# A minibinder for the helical face of a cyanobacterial hemerythrin domain

A tyrosine, flanked on its helix by a phenylalanine and a leucine, was the most distinctive residue of this site. It belonged to a hemerythrin domain-containing protein from Cyanobacteriota, and charged side chains ringed the hydrophobic strip it helped form. All the complexes here were modeled, and every outcome was predicted from them rather than measured.

Target sequence: MLAAEHRSIEQRIDALEAANHAVEAERRFRELYRILFLHHYGETLVFYPSMREYEQTAVYLETVEEEHSTTMVLLEQMRQLSPVDPTFQARLDELKELIMGHIEEEENEIFAAVRTCMDEQELRQLAQEFKSIQIKTAPKIEARIKDLNP

Starting binder, 67 residues: MRKNLTKAELEELKEYLLRKLDYLLFGIDDDGVYLGPPDVTPERQAEVKEVVKEYSEVAAEIRKANQ

Modelled complex:
């Protein structure tokens, strides 16, 4: 489940980099913002608290929580910029590097550590909770993306 | 959890904590009104961390009660 979201995030970063027009870049950025926020929020509320219960996985939490905070700062900075602004492109390069490193650590180290201490039934319950939180949160993100007070 | 809460009380606390995160992370008040993007400050990040910790403890207690 998380690996599939990681692939989707990677595809959306690539699509944003490939955008040729400001309108298309804005649309692709909104979609990237949505999926990254939902992904990180679900990990923070569901997955990482379960990791805190086991010594094998708790050791990763400070790093991944810092990476999520930095990701949110970069996303907010980019939301305030035009996609054709060179500063937006610099922030996108920083975001890509941060996210690729975050994904690599999760897939190469953290998921293996999780498998040493959590069984399939527990992981399935966490996946269901992850989905539930994302469904509840999605409308709240739309208000943040849209600038609703014309 | 310092108190021995019932399952119903735990569910209420979980919802309260989630509304607190709505405010801290999304700028949404208890009535659902969007107040604008919240600032990212060390103080707010620390508060978010504490609320997430409480949320995870309450969620774990509810899971135990369901066993």
């Amino acid at each position: 489940m998380l690996a599939a979201e990681h692939r989707s995030i990677e595809q959306r970063i690539d699509a944003l980099e490939a955008a040729n027009h400001a309108v298309e870049a804005e649309r692709r950025f909104r979609e990237l913002y949505r999926i990254l926020f939902l992904h990180h929020y679900g990990e923070t509320l569901v997955f990482y608290p379960s990791m805190r219960e086991y010594e094998q996985t708790a050791v990763y939490l400070e790093t991944v929580e810092e990476e999520h905070s930095t990701t949110m700062v970069l996303l907010e900075q980019m939301r305030q910029l035009s996609p054709v602004d060179p500063t937006f492109q610099a922030r996108l390069d920083e975001l890509k590097e941060l996210i690729m490193g975050h994904i690599e650590e999760e897939e190469n180290e953290i998921f293996a550590a999780v498998r040493t201490c959590m069984d399939e039934q527990e992981l399935r319950q966490l996946a269901q909770e992850f989905k539930s939180i994302q469904i509840k949160t999605a409308p709240k993100i739309e208000a943040r993306i849209k600038d609703l007070n014309p | 959890m310092r108190k021995n809460l019932t399952k119903a009380e735990l569910e209420e606390l979980k919802e309260y904590l989630l509304r607190k995160l709505d405010y801290l992370l999304f700028g949404i008040d208890d009535d659902g009104v969007y107040l604008g993007p919240p600032d990212v400050t060390p103080e707010r990040q620390a508060e978010v961390k504490e609320v997430v910790k409480e949320y995870s403890e309450v969620a774990a207690e509810i899971r135990k009660a369901n066993q």

The binder presented two helices joined by a long loop. From the first helix, L25 and F26 lay against that tyrosine, target Y41, while D22 formed a salt bridge with target K140. The second helix ran across target L45 and P49 toward E53.

## Around target L45 and Y41

Round 1 changed Y to D at position 34 and V to E at position 52. Y34, in the loop, had grazed target A143, and V52, on the second helix, had rested on target L45. The short version: likely no change in binding, so the starting design remained the current lead. D34 still grazed A143, and E52 lay against target T44, perhaps trading one modest contact for another.

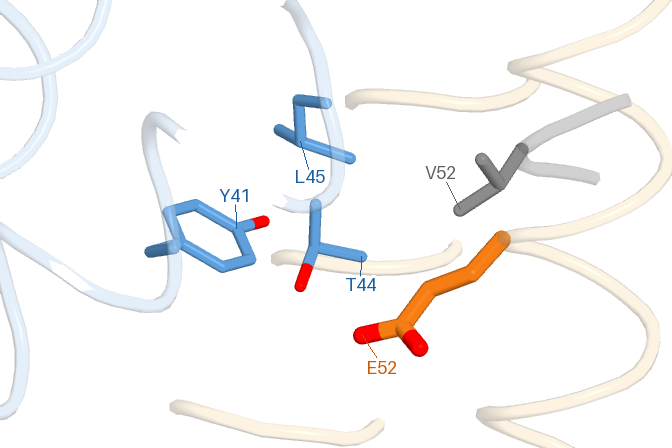
V to E at position 52 near target Y41, T44 and L45, with the old side chain gray, the new one orange and target residues blue. Each close-up shows one of several predicted models, with close polar atoms joined by dashes; the text goes by what most predictions agree on, which may be fewer bonds.

Round 2 changed I to R at position 28, Y to I at 55 and S to W at 56. The originals had touched target K140, L45 and P49, respectively. In silico, affinity declined relative to the current lead. The variant could not be placed reliably, though an arginine beside a lysine and a bulky indole replacing a serine were both plausible liabilities.

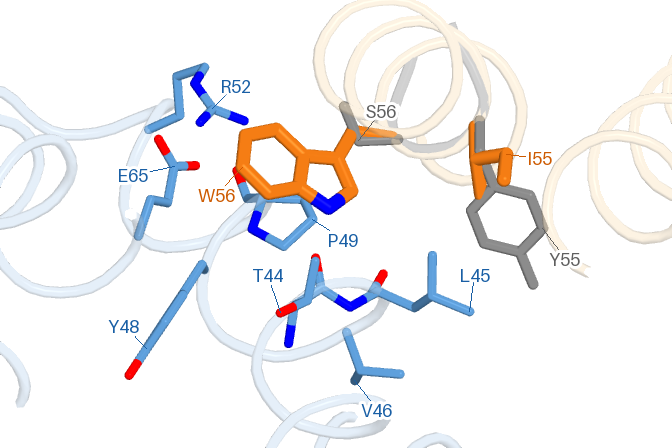
S to W at 56 and Y to I at 55, overlaid on the earlier pose near target L45, Y48, P49 and R52.

Round 3 put L to W at position 21, I to W at 28 and Y to M at 55. Binder L21 and Y55 had shared target L45, and I28 had leaned on target K140. This variant was dropped, with worse binding predicted. No dependable pose emerged; the tryptophans may have been too large, or the tyrosine may have been missed.

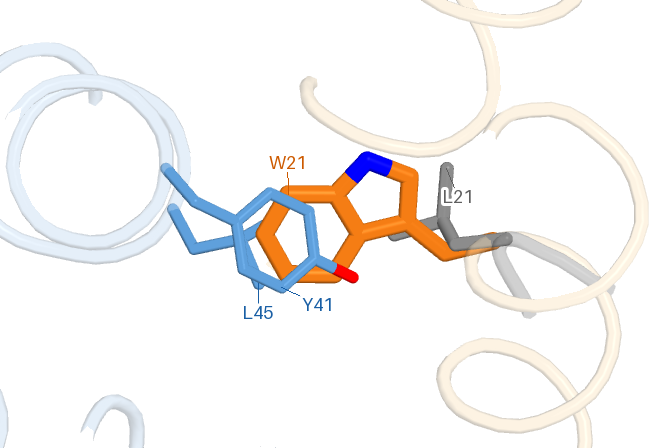
L to W at 21, overlaid on the earlier pose beside target Y41 and L45.

Round 4 combined L to E at position 21, F to I at 26 and Y to G at 34. L21 had contacted target L45 and Y34 had brushed A143, while F26 had nestled among target F37, Y41, T137 and K140. The predicted call was reduced binding. The docking was uncertain, but a carboxylate facing leucine and a shorter side chain at 26 could each have weakened the hydrophobic packing.

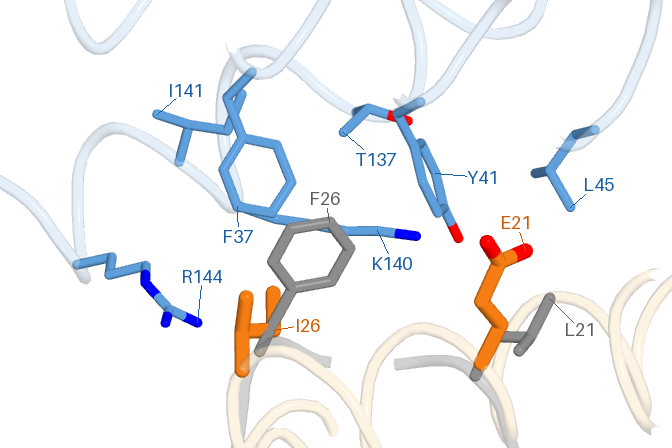
F to I at 26 and L to E at 21, overlaid on the earlier pose near target F37, Y41, L45 and K140.

## The acidic end and the F37 pocket

Round 5 changed Y to V at position 55, which had covered target L45, and R to H at 63, which had formed salt bridges with target E53 and E129. The variant was expected to bind less tightly than the current lead. Its position was unresolved. Histidine, shorter and mostly neutral, seemed a poor partner for those glutamates, although the smaller residue at 55 could also have contributed.

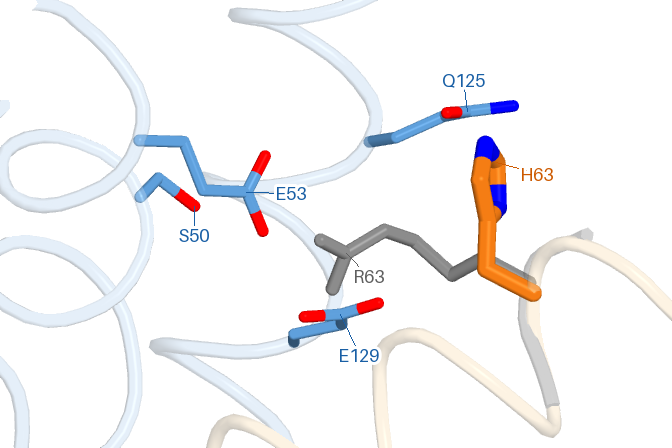
R to H at 63, overlaid on the earlier pose near target S50, E53 and E129.

Round 6 brought E to G at position 15, F to Y at 26 and A to L at 60. E15 and A60 had only skimmed target K136 and E53, whereas F26 had filled the pocket beside target F37. By the model's reckoning, this was a weaker binder. With no trustworthy complex, I could only suspect the added hydroxyl in that pocket or the glycine loosening the first helix.

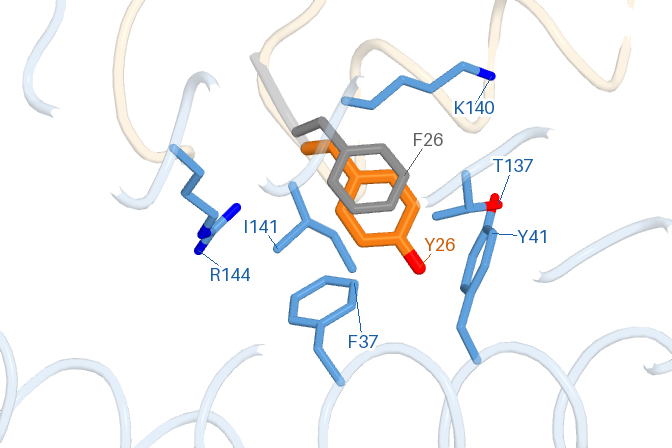
F to Y at 26, overlaid on the earlier pose among target F37, Y41, T137 and K140.

Round 7 changed L to I at position 21, F to M at 26 and Y to E at 34, residues that had met target L45, the F37 pocket and, faintly, A143. In short, binding was likely unchanged, and the current lead stayed. The pose was again uncertain. Isoleucine and methionine preserved hydrophobic character, which may explain why the set was tolerated.

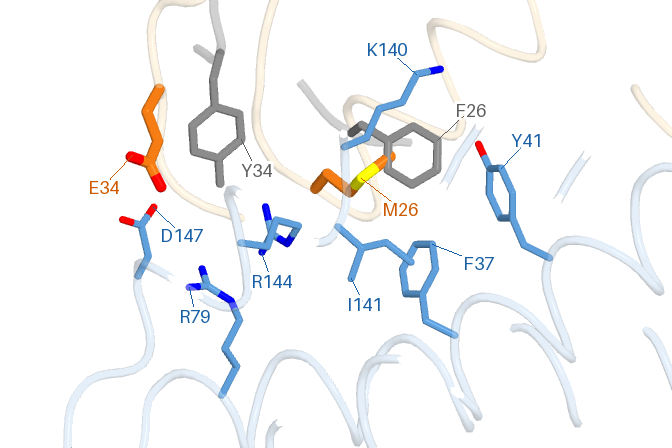
F to M at 26 and Y to E at 34, with target F37, Y41, K140, R144 and D147.

## From target R144 across to R52

Round 8 changed P to M at position 37, V to L at 40 and V to Y at 52. The two loop residues had made no lasting contact, and V52 had touched only target L45. Computed affinity improved, and this variant became the current lead.

Binder M37 now lay on target A143 and R144, L40 on E76 and R144, and Y52 across Y41, T44 and L45. The backbone of binder P38 also hydrogen-bonded to R144, L25 reached target F37, and S56 left target P49 to hydrogen-bond with R52. Longer side chains apparently covered surface the originals had missed, though no single mutation could be credited.

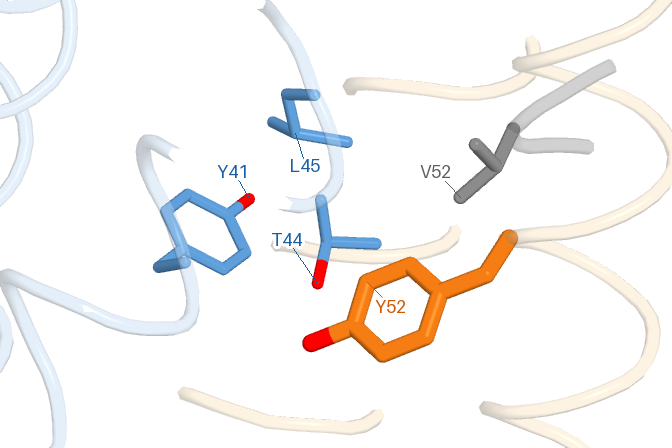
V to Y at 52, against target Y41, T44 and L45.

Round 9 tried F to D at position 26, S to R at 56 and K to A at 64. F26 had occupied its pocket, S56 had hydrogen-bonded to target R52, and K64 had grazed target E53. This one was discarded, with far worse binding predicted. No convincing pose was found. Burying an aspartate and setting arginine against arginine both looked costly.

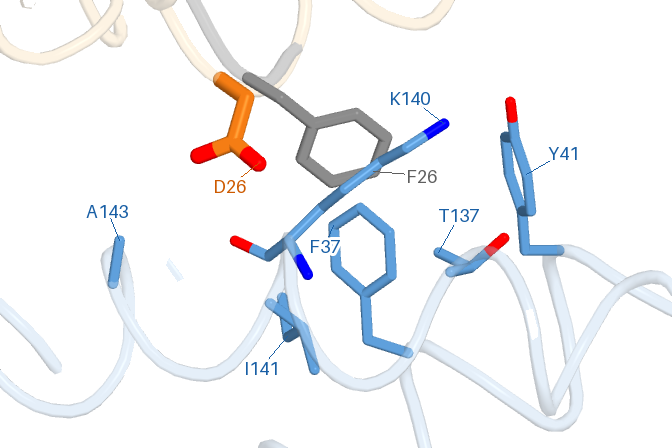
F to D at 26, overlaid on the earlier pose among target F37, Y41, T137 and K140.

Round 10 changed D to E at position 31, a loop residue without a stable contact, and S to E at 56, the hydrogen-bond partner of target R52. The prediction was enhanced binding, and both mutations were carried forward.

E31 stayed clear of the target, but E56 lay along target Y48 and R52 and formed a salt bridge with the latter, despite the like charge of target E65 nearby. Binder E57 also paired with R52, A60 settled on target P49, and F26 reached target I141. Charge complementarity at R52 was the likeliest explanation.

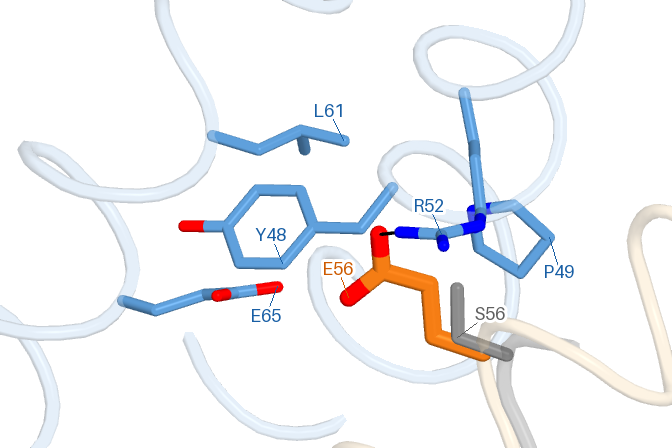
S to E at 56, with target Y48, P49, R52 and E65.

## Target Y41 and the M72 patch

Round 11 changed L to F at position 25, L to V at 40 and Y to V at 52. L25 had touched target F37 and Y41, its backbone hydrogen-bonded to R144; L40 had met E76 and R144, and Y52 had covered Y41 and T44. The variant was expected to bind far less tightly than the current lead. Its placement was unreliable. The valines undid part of round 8, and phenylalanine may have crowded the target's rings.

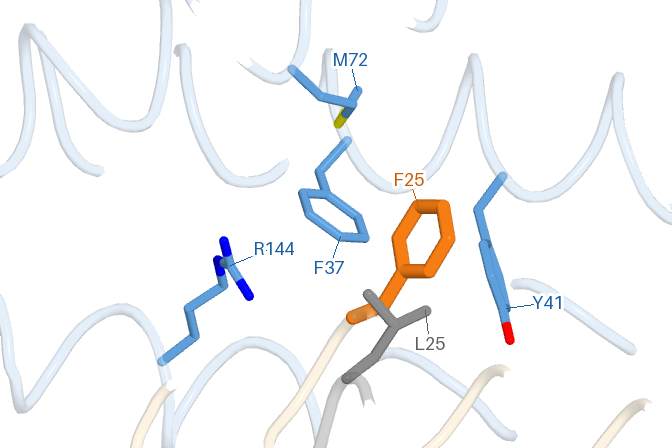
L to F at 25, near target F37, Y41, M72 and R144.

Round 12 changed Q to L at position 45 and Q to H at 67. Binder Q45, on the second helix, had lightly brushed target S69, M72, V73 and E76, and the terminal Q67 had held no regular contact. The model reckoned this a stronger binder, and it became the current lead. The new leucine sat on target M72 and V73, probably suiting them better than an amide, while H67 hydrogen-bonded to target E53. Either could have supplied the gain.

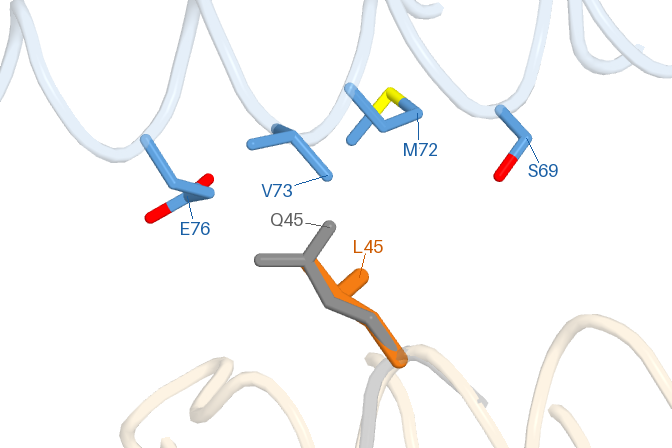
Q to L at 45, facing target S69, M72, V73 and E76.

## The charged rim and the F37 pocket

Round 13 changed A to I at position 60, R to K at 63 and K to L at 64. A60 had rested on target P49 and R52, and K64 had skimmed E53. R63 had lain along target P49, S50 and E53, with salt bridges to E53 and E122. The upshot was likely worse binding.

I60 added contact with E53 and L64 held none, while K63 touched E53 and hydrogen-bonded to S50 but formed neither salt bridge. Binder K49 also lost its pairing with target E66. The missing ion pairs probably outweighed some new packing by the first helix.

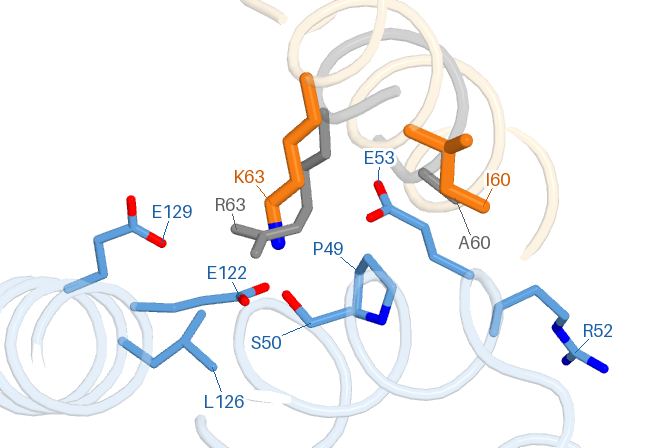
R to K at 63 and A to I at 60, near target P49, S50, R52, E53 and E122.

Round 14 changed F to E at position 26 and Y to M at 52. F26 had been enclosed by target F37, T137, K140 and I141, and Y52 had spanned target Y41, T44 and L45. In silico, affinity fell far below that of the current lead. The complex could not be modeled with confidence. As in round 9, a carboxylate in the pocket was a likely culprit, here compounded perhaps by losing the ring at 52.

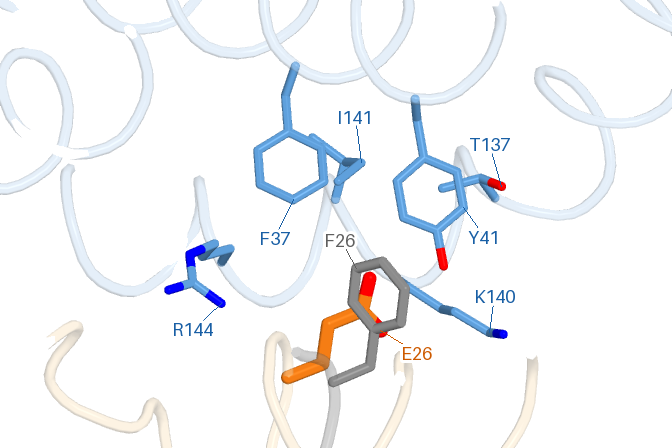
F to E at 26, overlaid on the earlier pose among target F37, Y41, K140 and I141.

Round 15 changed M to S at position 1, E to K at 47 and E to K at 57. Only E57 had kept a contact, lying against target R52. This variant was kept as the current lead, with better binding predicted. S1 and K47 remained off the interface, and K57 still lay against R52, now with a like charge. The contacts did not explain the improvement.

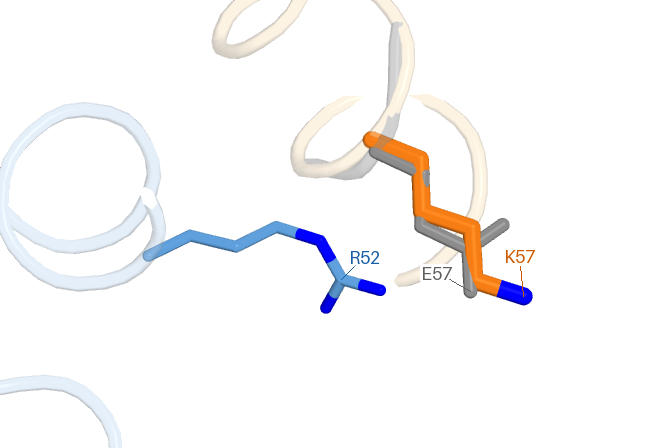
E to K at 57, beside target R52.

Round 16 changed F to M at position 26, I to L at 28 and E to Y at 56. F26 had met target F37, T137 and K140, I28 had leaned on K140, and E56 had lain on Y48 and paired with R52. The predicted call was greatly reduced binding.

M26 still filled the pocket and L28 still touched K140, but Y56 contacted only target P49. Binder L18 came off target L45, M37 left A143, and P38 lost its hydrogen bond to R144. Since methionine at 26 had been tolerated in round 7, albeit in different company, I suspected the lost salt bridge most.

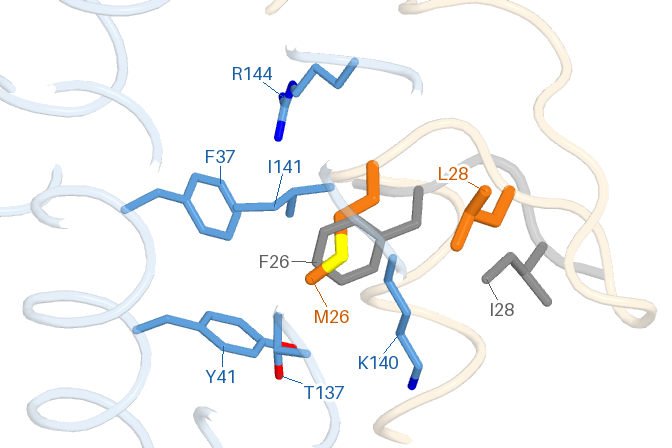
F to M at 26 and I to L at 28, with target F37, Y41, T137, K140 and I141.

## The whole interface

The best design came from round 15 and carried the mutations of rounds 8, 10, 12 and 15. It was predicted to bind far better than the starting design, with a confidently modeled interface.

Final binder: SRKNLTKAELEELKEYLLRKLDYLLFGIDDEGVYLGMPDLTPERLAKVKEVYKEYEKVAAEIRKANH

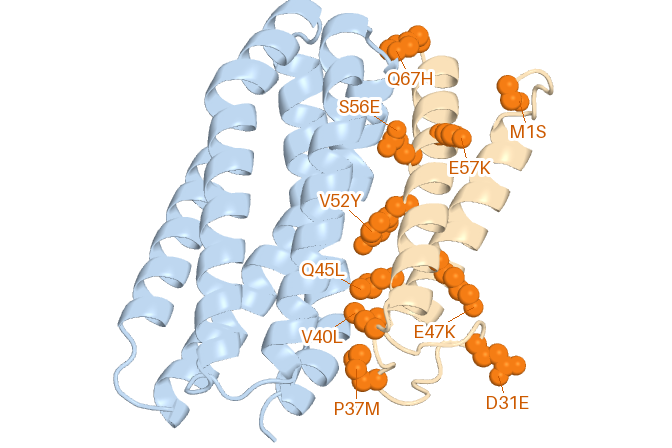
The final complex, with the target pale blue, the binder pale orange and side chains that differ from the start as orange spheres.

The predictions favored hydrophobic coverage of the target's central strip: binder L25 and F26 around target F37 and Y41, tyrosine at 52 across Y41, T44 and L45, and Y55 on L45. They also favored long nonpolar side chains at binder positions 37 and 40 against target R144, and leucine at 45 against M72 and V73. At the rim they preferred glutamate at 56 for target R52 and arginine at 63 for E53 and E122, with D22 still paired to K140 and H67 reaching E53.

They disfavored variants with an acid at 26, a large aromatic or arginine at 56, or a replacement for Y55 or R63. Because every round changed several residues together, these preferences were better supported as combinations than as rules for single positions.